Mutating a nanobody against carbon monoxide dehydrogenase subunit G

The target was carbon monoxide dehydrogenase subunit G from Polaribacter, or possibly one domain of it: MNITGNKVVIDKSQEELFNFFSDLNNFEKIMPENTQKFEVDGDSFLFSLPGMPEIRLVLKEKTEFSNITLGAASSKLSFALAADIVKIEDTKSEVSLNFNGDFNPMMAMMVKKPLSKFVDTLTENISKL

The starting nanobody, numbered sequentially rather than by an antibody scheme: QVQLQESGGGLVEAGGSLRLSCLGSGLTSSKTPIGWFRQAPGKEREFVASISKSDSSTNYADSVKGRFTISRDNAKNTVYLQMSSLKPEDTAVYYCAGIRELFTLVWGQGTQVTVSS

Computed backbone of the complex, before any changes:
């Protein structure tokens, strides 16, 4: 299962956005307003969305200044959330989010719409930075 | 602990209607998606419909769009599948499913639907 958010243009440098996403405390600023729990612990954060299980994401990979990838903390789950940052000008960048998950087909049919909405909301909130 | 109980299956003539119920207990989030799946003899289990209470979104398999309606009664912790214009190919065991911690599916025992010509 793969969910790609809309590309959004932000009046910030690639480095500013990379640093923003590298500090996991900043994710609270872009979470949906209805997020039920948000807690940072080191290089991870825990959150819960209405109607979905709790999710802990762990920082897995950073590529300066173009990509930050978070992955599921549990070894029983195989999904990742990545932020791609493309430089347009010195103080203007394009951001897109990608959610990729290896869910069984039946689970995918149950969660695809809620997860698509989550990615869309994150993208909208990022556009307001 | 999540437990799901299907009811409402039976024998019905082609073109007829049937309403399935899925009663949930132990759902820690009343907003968790609930779905209906079906399995015909010798076939793989297939998706029929799902509903999320939190945003009222529904999803249907193409084979049932326009004929089946999924709905939810929050006060009764029950999800319904209203089946109309039934065809012999709708004959299957119908299962409801929910989501538990760590994205684990929870299944009911199933209810048999048989559509005769």
């Amino acid at each position: 299962m793969n969910i790609t958010g809309n590309k959004v243009v932000i009046d910030k440098s690639q480095e500013e956005l990379f640093n923003f996403f590298s500090d996991l405390n900043n994710f609270e600023k872009i979470m949906p307003e209805n997020t039920q729990k948000f807690e940072v612990d080191g290089d991870s954060f825990l959150f819960s969305l209405p109607g979905m299980p709790e999710i802990r994401l762990v920082l897995k990979e950073k590529t300066e200044f173009s990509n930050i990838t978070l992955g599921a903390a549990s070894s029983k789950l195989s999904f990742a959330l990545a932020a791609d940052i493309v430089k347009i000008e010195d103080t203007k960048s394009e951001v897109s989010l990608n959610f990729n998950g290896d869910f069984n087909p039946m689970m995918a049919m149950m969660v695809k719409k809620p997860l698509s909405k989550f990615v869309d909301t994150l993208t909208e909130n990022i556009s307001k930075l | 602990q999540v437990q799901l109980q299907e009811s409402g299956g039976g024998l019905v003539e082609a073109g007829g209607s049937l309403r399935l119920s899925c009663l949930g207990s132990g759902l820690t989030s009343s907003k968790t998606p609930i779905g209906w799946f079906r399995q015909a003899p010798g076939k793989e289990r297939e998706f029929v419909a799902s509903i999320s209470k939190s945003d009222s979104s529904t999803n249907y398999a193409d084979s049932v769009k326009g004929r089946f309606t999924i709905s939810r009664d929050n006060a009764k912790n029950t999800v319904y599948l209203q089946m109309s214009s039934l065809k012999p190919e709708d004959t299957a065991v119908y299962y409801c499913a929910g989501i538990r911690e760590l994205f684990t599916l929870v299944w009911g025992q199933g209810t048999q639907v048989t559509v005769s010509s």

All structures and effects described here were computed, and none was measured by experiment.

The first round paired p.Gly98Asn with p.Leu105Ile in the nanobody's CDR3. Gly98 grazed the target's Met110, while Leu105 lay against Met106 and Met107 on the same helix. Relative to the starting design, the first parent, predicted binding deteriorated sharply, and the pair was dropped. No reliable pose emerged. Asparagine may have crowded the site, or isoleucine's branching may have fitted poorly.

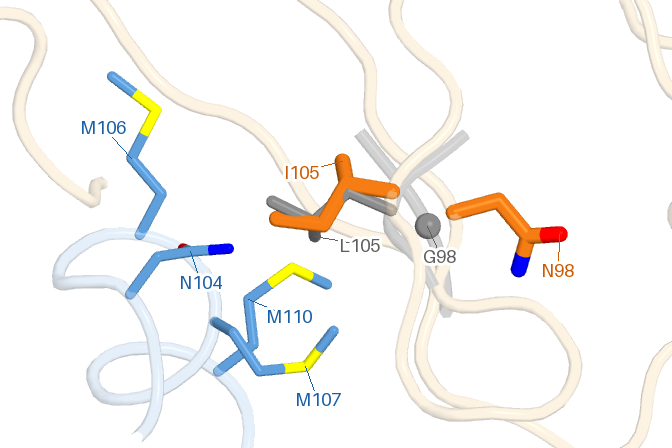
p.Gly98Asn and p.Leu105Ile near the target's Met106, Met107 and Met110, with old side chains gray, new ones orange and target residues blue. The close-ups each come from a single predicted structure, whose polar contacts are dashed; the text goes by what most predictions agree on, which may be fewer bonds.

Next came p.Lys31Trp in CDR1, where the lysine brushed Pro50 and Gly51 in a target loop. We'd expect this variant to bind on par with the parent, which stayed. Tryptophan only skimmed Gly51, so its large ring apparently found little to cover, although the nanobody's Phe103 picked up the target's Phe79.

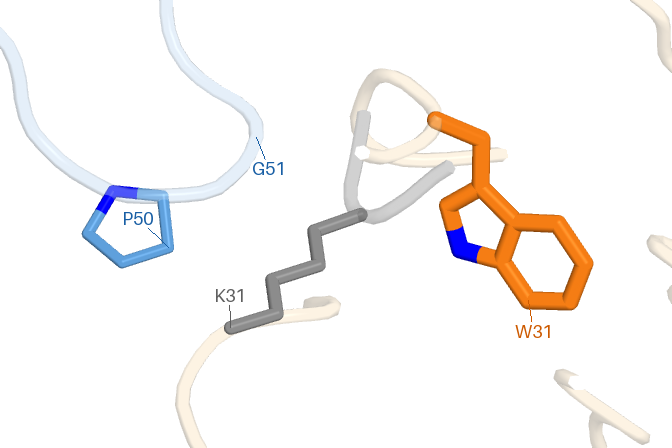
p.Lys31Trp beside the target's Pro50 and Gly51.

Round three examined p.Pro33Ile, at a CDR1 proline resting against the target's Gly51 and Met52. Predicted binding was enhanced, and this became the parent. Ile33 traded Met52 for Met110, stayed against Gly51 and formed a backbone-to-backbone hydrogen bond with it, helped perhaps by the amide hydrogen that proline lacks. A nonpolar side chain spanning the target's loop and helix probably explained the gain.

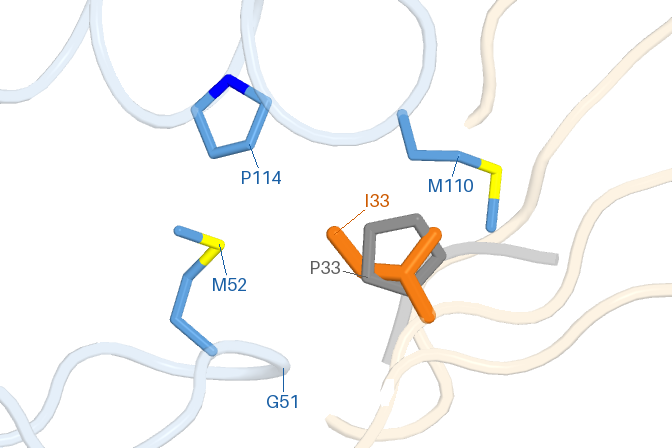
p.Pro33Ile with the target's Gly51, Met52 and Met110.

Round four combined p.Thr32Tyr and p.Ile99Asp. Thr32 in CDR1 was marginally in contact with the target's Gly51, and Ile99 in CDR3 nestled among Pro53, Met107 and Met110. The predicted effect on affinity was severely detrimental, and neither was kept. The complex could not be modelled with confidence. Burying a charge among nonpolar residues is a plausible cause, though the bulky tyrosine may have contributed.

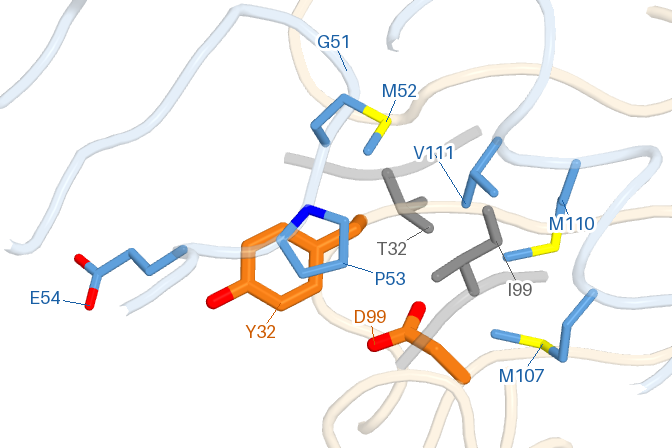
p.Thr32Tyr and p.Ile99Asp near the target's Gly51, Pro53, Met107 and Met110.

Two nanobody lysines changed with p.Lys31Arg and p.Lys53Ala. Lys31 lightly touched the target's Gln36, Gly51 and Met52, while Lys53 in CDR2 had no lasting contact. Set against the parent, predicted binding came out equivalent, so the parent stood. Arg31 made a backbone hydrogen bond with Gly51 and Ala53 still found no partner, suggesting that neither side chain mattered much.

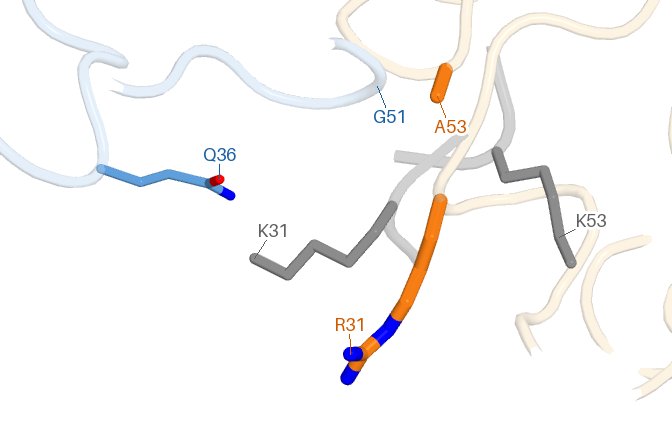
p.Lys31Arg and p.Lys53Ala, with the target's Gln36 and Gly51.

In CDR3, p.Ile99Met and p.Leu102His replaced the isoleucine lying among the target's Pro53, Met107 and Met110 and a leucine skirting Pro53, Ser74 and Leu77. Modelled binding persisted essentially unchanged, and the pair was set aside. Met99 kept Pro53 and Met107 and exchanged Met110 for Met52 and Val111. His102 stayed peripheral, and Ile33 lost its hydrogen bond. One flexible nonpolar residue could apparently stand in for another at position 99.

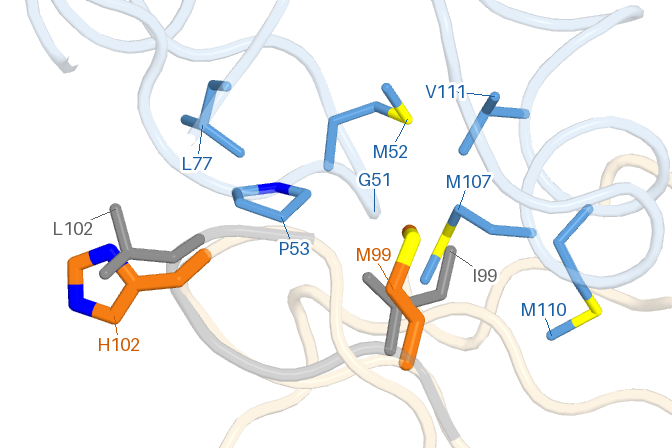
p.Ile99Met and p.Leu102His among the target's Met52, Pro53, Leu77, Met107 and Val111.

Round seven introduced p.Gly35His in CDR1 and p.Ser50His in CDR2, replacing small residues that just reached the target's Met110. We'd expect weaker binding than the parent's, and both were discarded. The pose shifted, with His35 meeting Met110 and hydrogen bonding to the Gly51 backbone, and His50 lying against Pro50 and Gly51. Despite other new contacts, Ile33 lost Met110 and its hydrogen bond, and framework Phe37 lost Met106. The added bulk probably displaced a better fit.

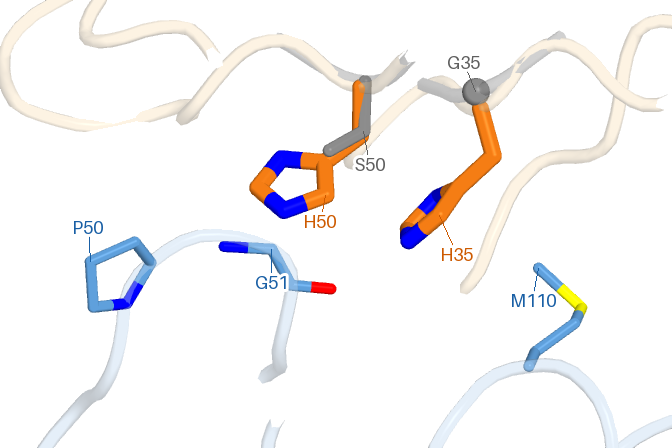
p.Gly35His and p.Ser50His near the target's Pro50, Gly51 and Met110, with the old binder laid onto the new pose.

Round eight examined p.Gly35Pro with p.Phe103Tyr. Gly35 grazed the target's Met110, while the nanobody's Phe103 in CDR3 sat in a hydrophobic pocket of Met52, Pro53, Ile55, Leu77, Phe79, Phe103, Met107 and Val111. Predicted binding was largely unaffected, and the parent remained. The pose moved, leaving Tyr103 against only Leu77. Pro35 settled onto Met110, and Ile33 swapped Gly51 for Met52 and Pro53. These contacts may have compensated, but they do not readily explain why losing so much of the pocket cost so little.

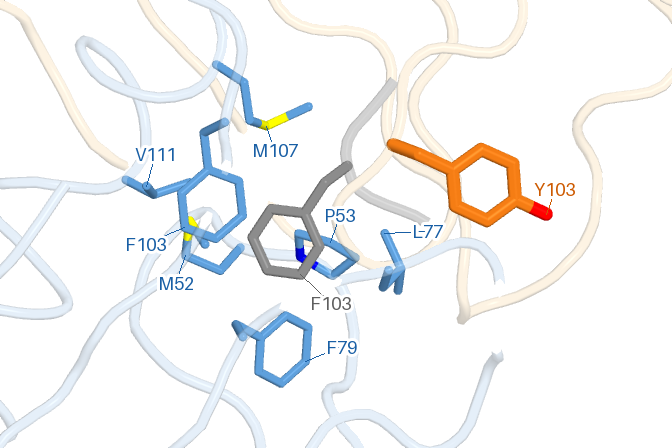
p.Phe103Tyr with the target's Met52, Pro53, Leu77, Phe79 and Val111.

With p.Thr104Glu, the change fell on a CDR3 residue at the fringe of the target's Met107. No effect on affinity was expected, and it was not kept. Glutamate made the same faint contact, so its charge probably remained in solvent.

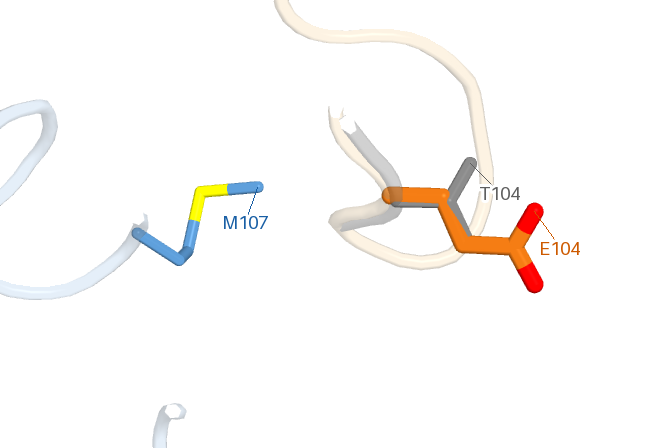
p.Thr104Glu beside the target's Met107.

Round ten tried p.Lys31Arg alone, at the lysine brushing the target's Gln36, Gly51 and Met52. Computed binding was equivalent to the parent's, which was retained. Arginine only skimmed Gly51, Met52 and Pro53, without the hydrogen bond of round five. Position 31 seemed too peripheral to care about its side chain.

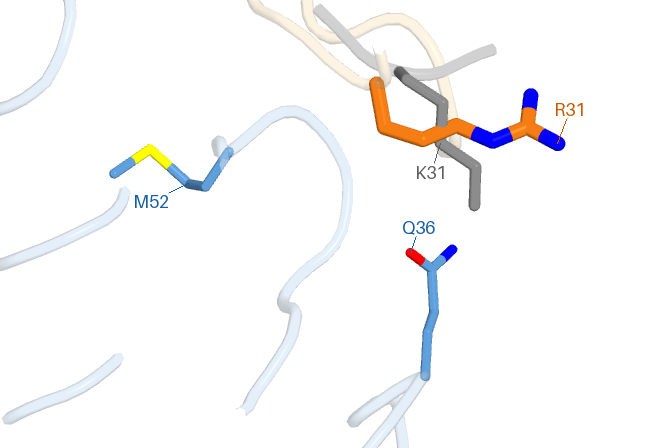
p.Lys31Arg near the target's Gln36 and Met52.

Then p.Ile33Leu altered the CDR1 residue bridging the target's Gly51 and Met110. Predicted binding held steady, and isoleucine stayed. Leucine reproduced both contacts and the backbone hydrogen bond, suggesting that size and nonpolar character mattered more here than where the side chain branched.

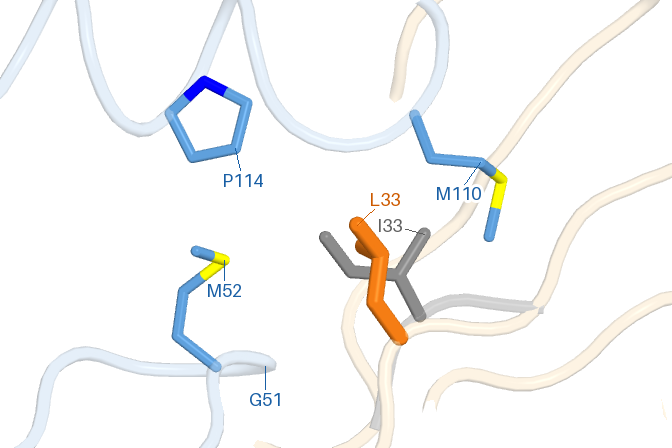
p.Ile33Leu between the target's Gly51 and Met110.

Round twelve made p.Ser52Asn and p.Ser54Gly in CDR2. Ser52 lightly touched the target's Pro50 and Gly51, while Ser54 leaned on Pro50 and hydrogen bonded to the Gly51 backbone. We'd expect much stronger binding than the parent's, and this variant took its place. Asn52 hydrogen bonded to the Pro50 backbone, Gly54 kept only faint contacts, and the nanobody's Asp55 came to rest against Pro50. Asparagine's longer reach and glycine's flexibility may have seated the loop better, though their shares could not be separated.

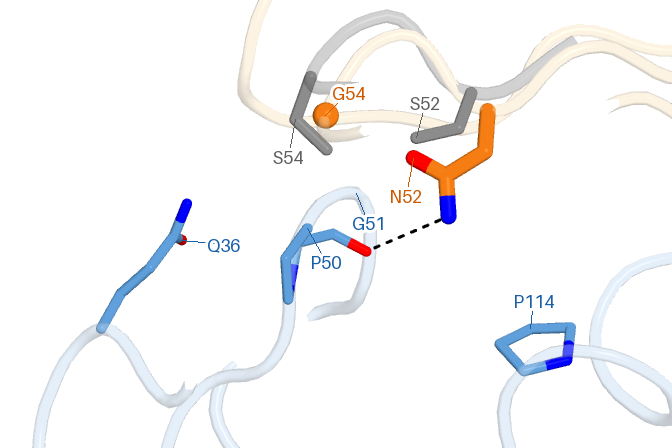
p.Ser52Asn and p.Ser54Gly beside the target's Pro50 and Gly51.

The next round examined p.Glu101Arg, at a CDR3 position without a persistent target contact. Modelled binding was unaffected, and the parent carried on. Arginine merely brushed the target's Pro53, so the reversed charge apparently found no partner.

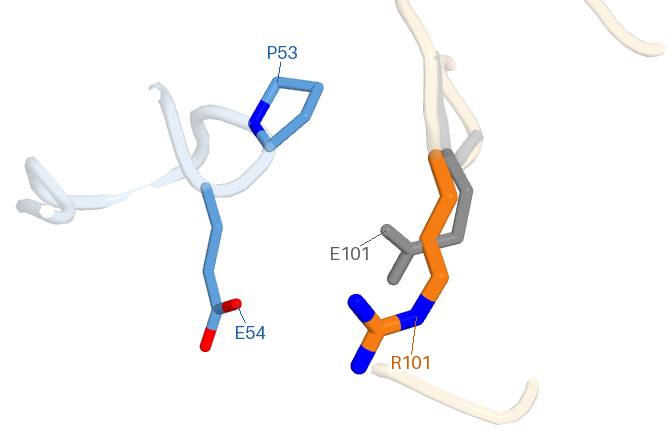
p.Glu101Arg near the target's Pro53 and Glu54.

Round fourteen tried p.Ile33Arg. In this parent, Ile33 still lay against the target's Gly51 and Met110, though without the backbone hydrogen bond. The predicted effect on affinity was detrimental, and the mutation was dropped. Arg33 restored that bond, added another to the Met110 backbone and contacted Gly51 and Pro114, while Asp55 lost Pro50. Polar bonds seemed a poor substitute for nonpolar contact with Met110.

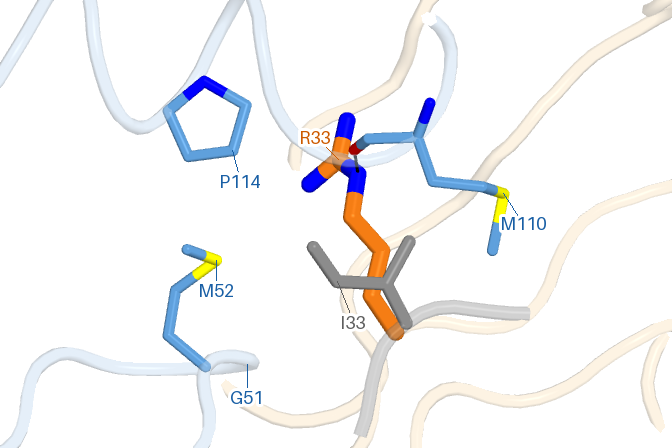
p.Ile33Arg among the target's Gly51, Met110 and Pro114.

In CDR3, p.Phe103Leu and p.Leu105Lys replaced the ring in the target's hydrophobic pocket and the leucine covering Met106, Met107 and Met110. Against the parent, predicted binding came out far worse, and both were rejected. In a shifted pose, Leu103 reached only the target's Lys76 and Leu77, and Lys105 sat near the like charge of Lys76. CDR2 lost its hold on Pro50 and its hydrogen bond to Lys113. Lost hydrophobic contact and repulsion probably contributed, but round eight cautions against blaming position 103 alone.

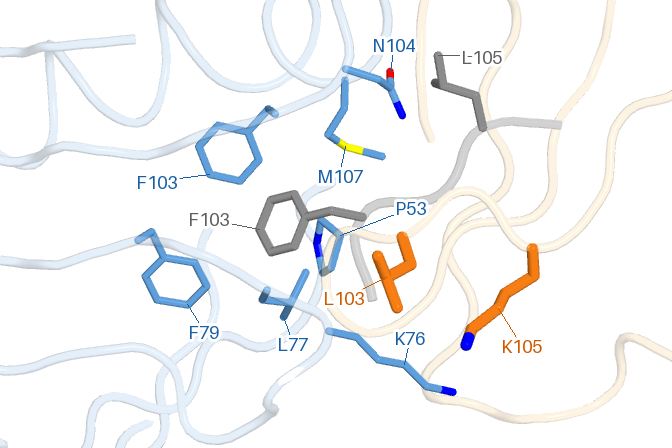
p.Phe103Leu and p.Leu105Lys near the target's Lys76, Leu77 and Met107.

Next, p.Leu102Asp changed the CDR3 leucine skirting the target's Pro53, Ser74, Lys76 and Leu77. Predicted binding stayed about level, so leucine remained. Aspartate only grazed Leu77 and formed no salt bridge with Lys76, while the nanobody's Phe103 lost Phe79 and Val111. As with histidine earlier, this edge position seemed to tolerate polarity.

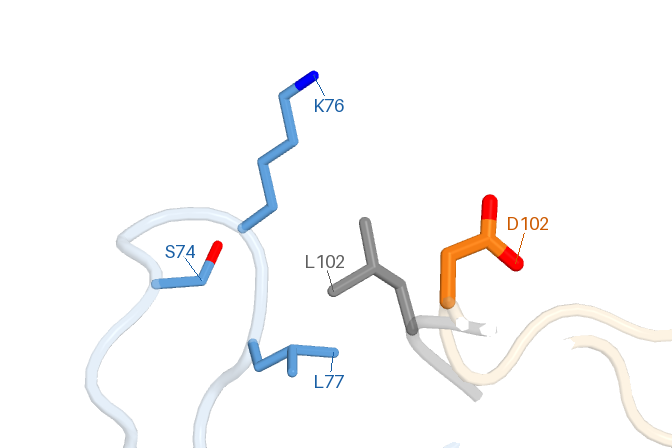
p.Leu102Asp beside the target's Ser74, Lys76 and Leu77.

With p.Asn52Val, CDR2 gave up the asparagine that hydrogen bonded to the backbone of the target's Pro50. We'd expect this variant to bind more weakly than the parent, and it was not kept. Valine rested against Pro50, but its side chain cannot hydrogen bond, and Asp55 lost Pro50 too. This suggested that asparagine's amide helped position the loop.

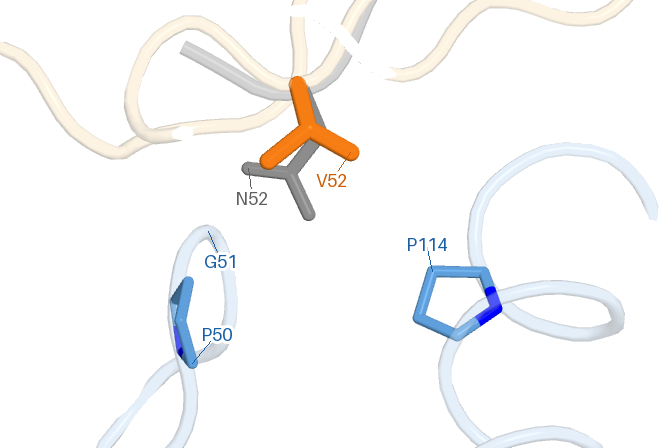
p.Asn52Val beside the target's Pro50 and Gly51.

Round eighteen examined p.Ile33Ser, again at the CDR1 residue spanning the target's Gly51 and Met110. Predicted binding was diminished, and the parent stayed. Ser33 hydrogen bonded to the Gly51 backbone through both its own backbone and its side chain, but no longer covered Met110. Leu105 also lost Met110, and Asp55 lost Pro50. As with arginine, hydrogen bonds apparently could not replace an aliphatic side chain.

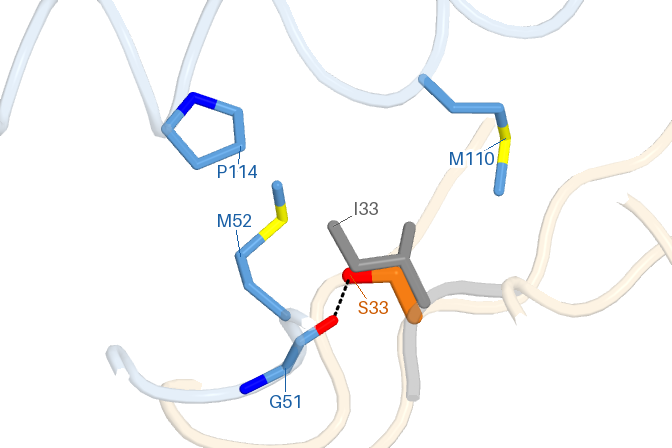
p.Ile33Ser with the target's Gly51 and Met110.

The best design overall came from round twelve and carried p.Pro33Ile, p.Ser52Asn and p.Ser54Gly. It had a confidently modelled interface and was predicted to bind far better than the starting nanobody.

Its sequence: QVQLQESGGGLVEAGGSLRLSCLGSGLTSSKTIIGWFRQAPGKEREFVASINKGDSSTNYADSVKGRFTISRDNAKNTVYLQMSSLKPEDTAVYYCAGIRELFTLVWGQGTQVTVSS

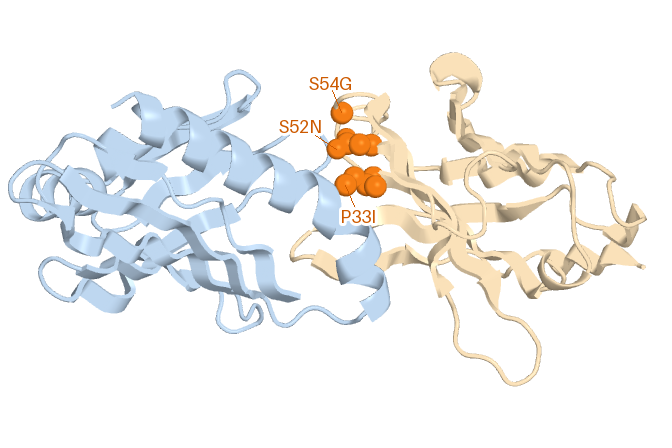
The final complex, with the target pale blue, the binder pale orange and side chains that differ from the start as orange spheres.

The predictions favored nonpolar cover for the target's methionine-rich helix. The nanobody's Ile99 and Leu105 supplied it, with framework Phe37, Arg45, Phe47 and Trp107 along Met106, Met109 and Met110. Position 33 wanted isoleucine or leucine to bridge Gly51 and Met110, and position 99 accepted methionine alongside a second mutation. The nanobody's Phe103 filled the neighboring pocket, although the tyrosine variant left open how essential that was.

At the target's Pro50 loop, the predictions favored a precise polar contact: Asn52 bonding to the backbone, accompanied by Gly54 and with Asp55 against the proline. The nanobody's Thr58 and Asn59 held the target's Lys113, but were never varied.

The predictions disfavored arginine or serine at nanobody position 33, valine at 52 and paired histidines at 35 and 50. The largest predicted losses came from double mutants that put a charge at 99 or 105, or combined Asn98 with Ile105, so even a conservative swap there deserves caution. Changes at the peripheral positions 31, 53, 101, 102 and 104 made little predicted difference.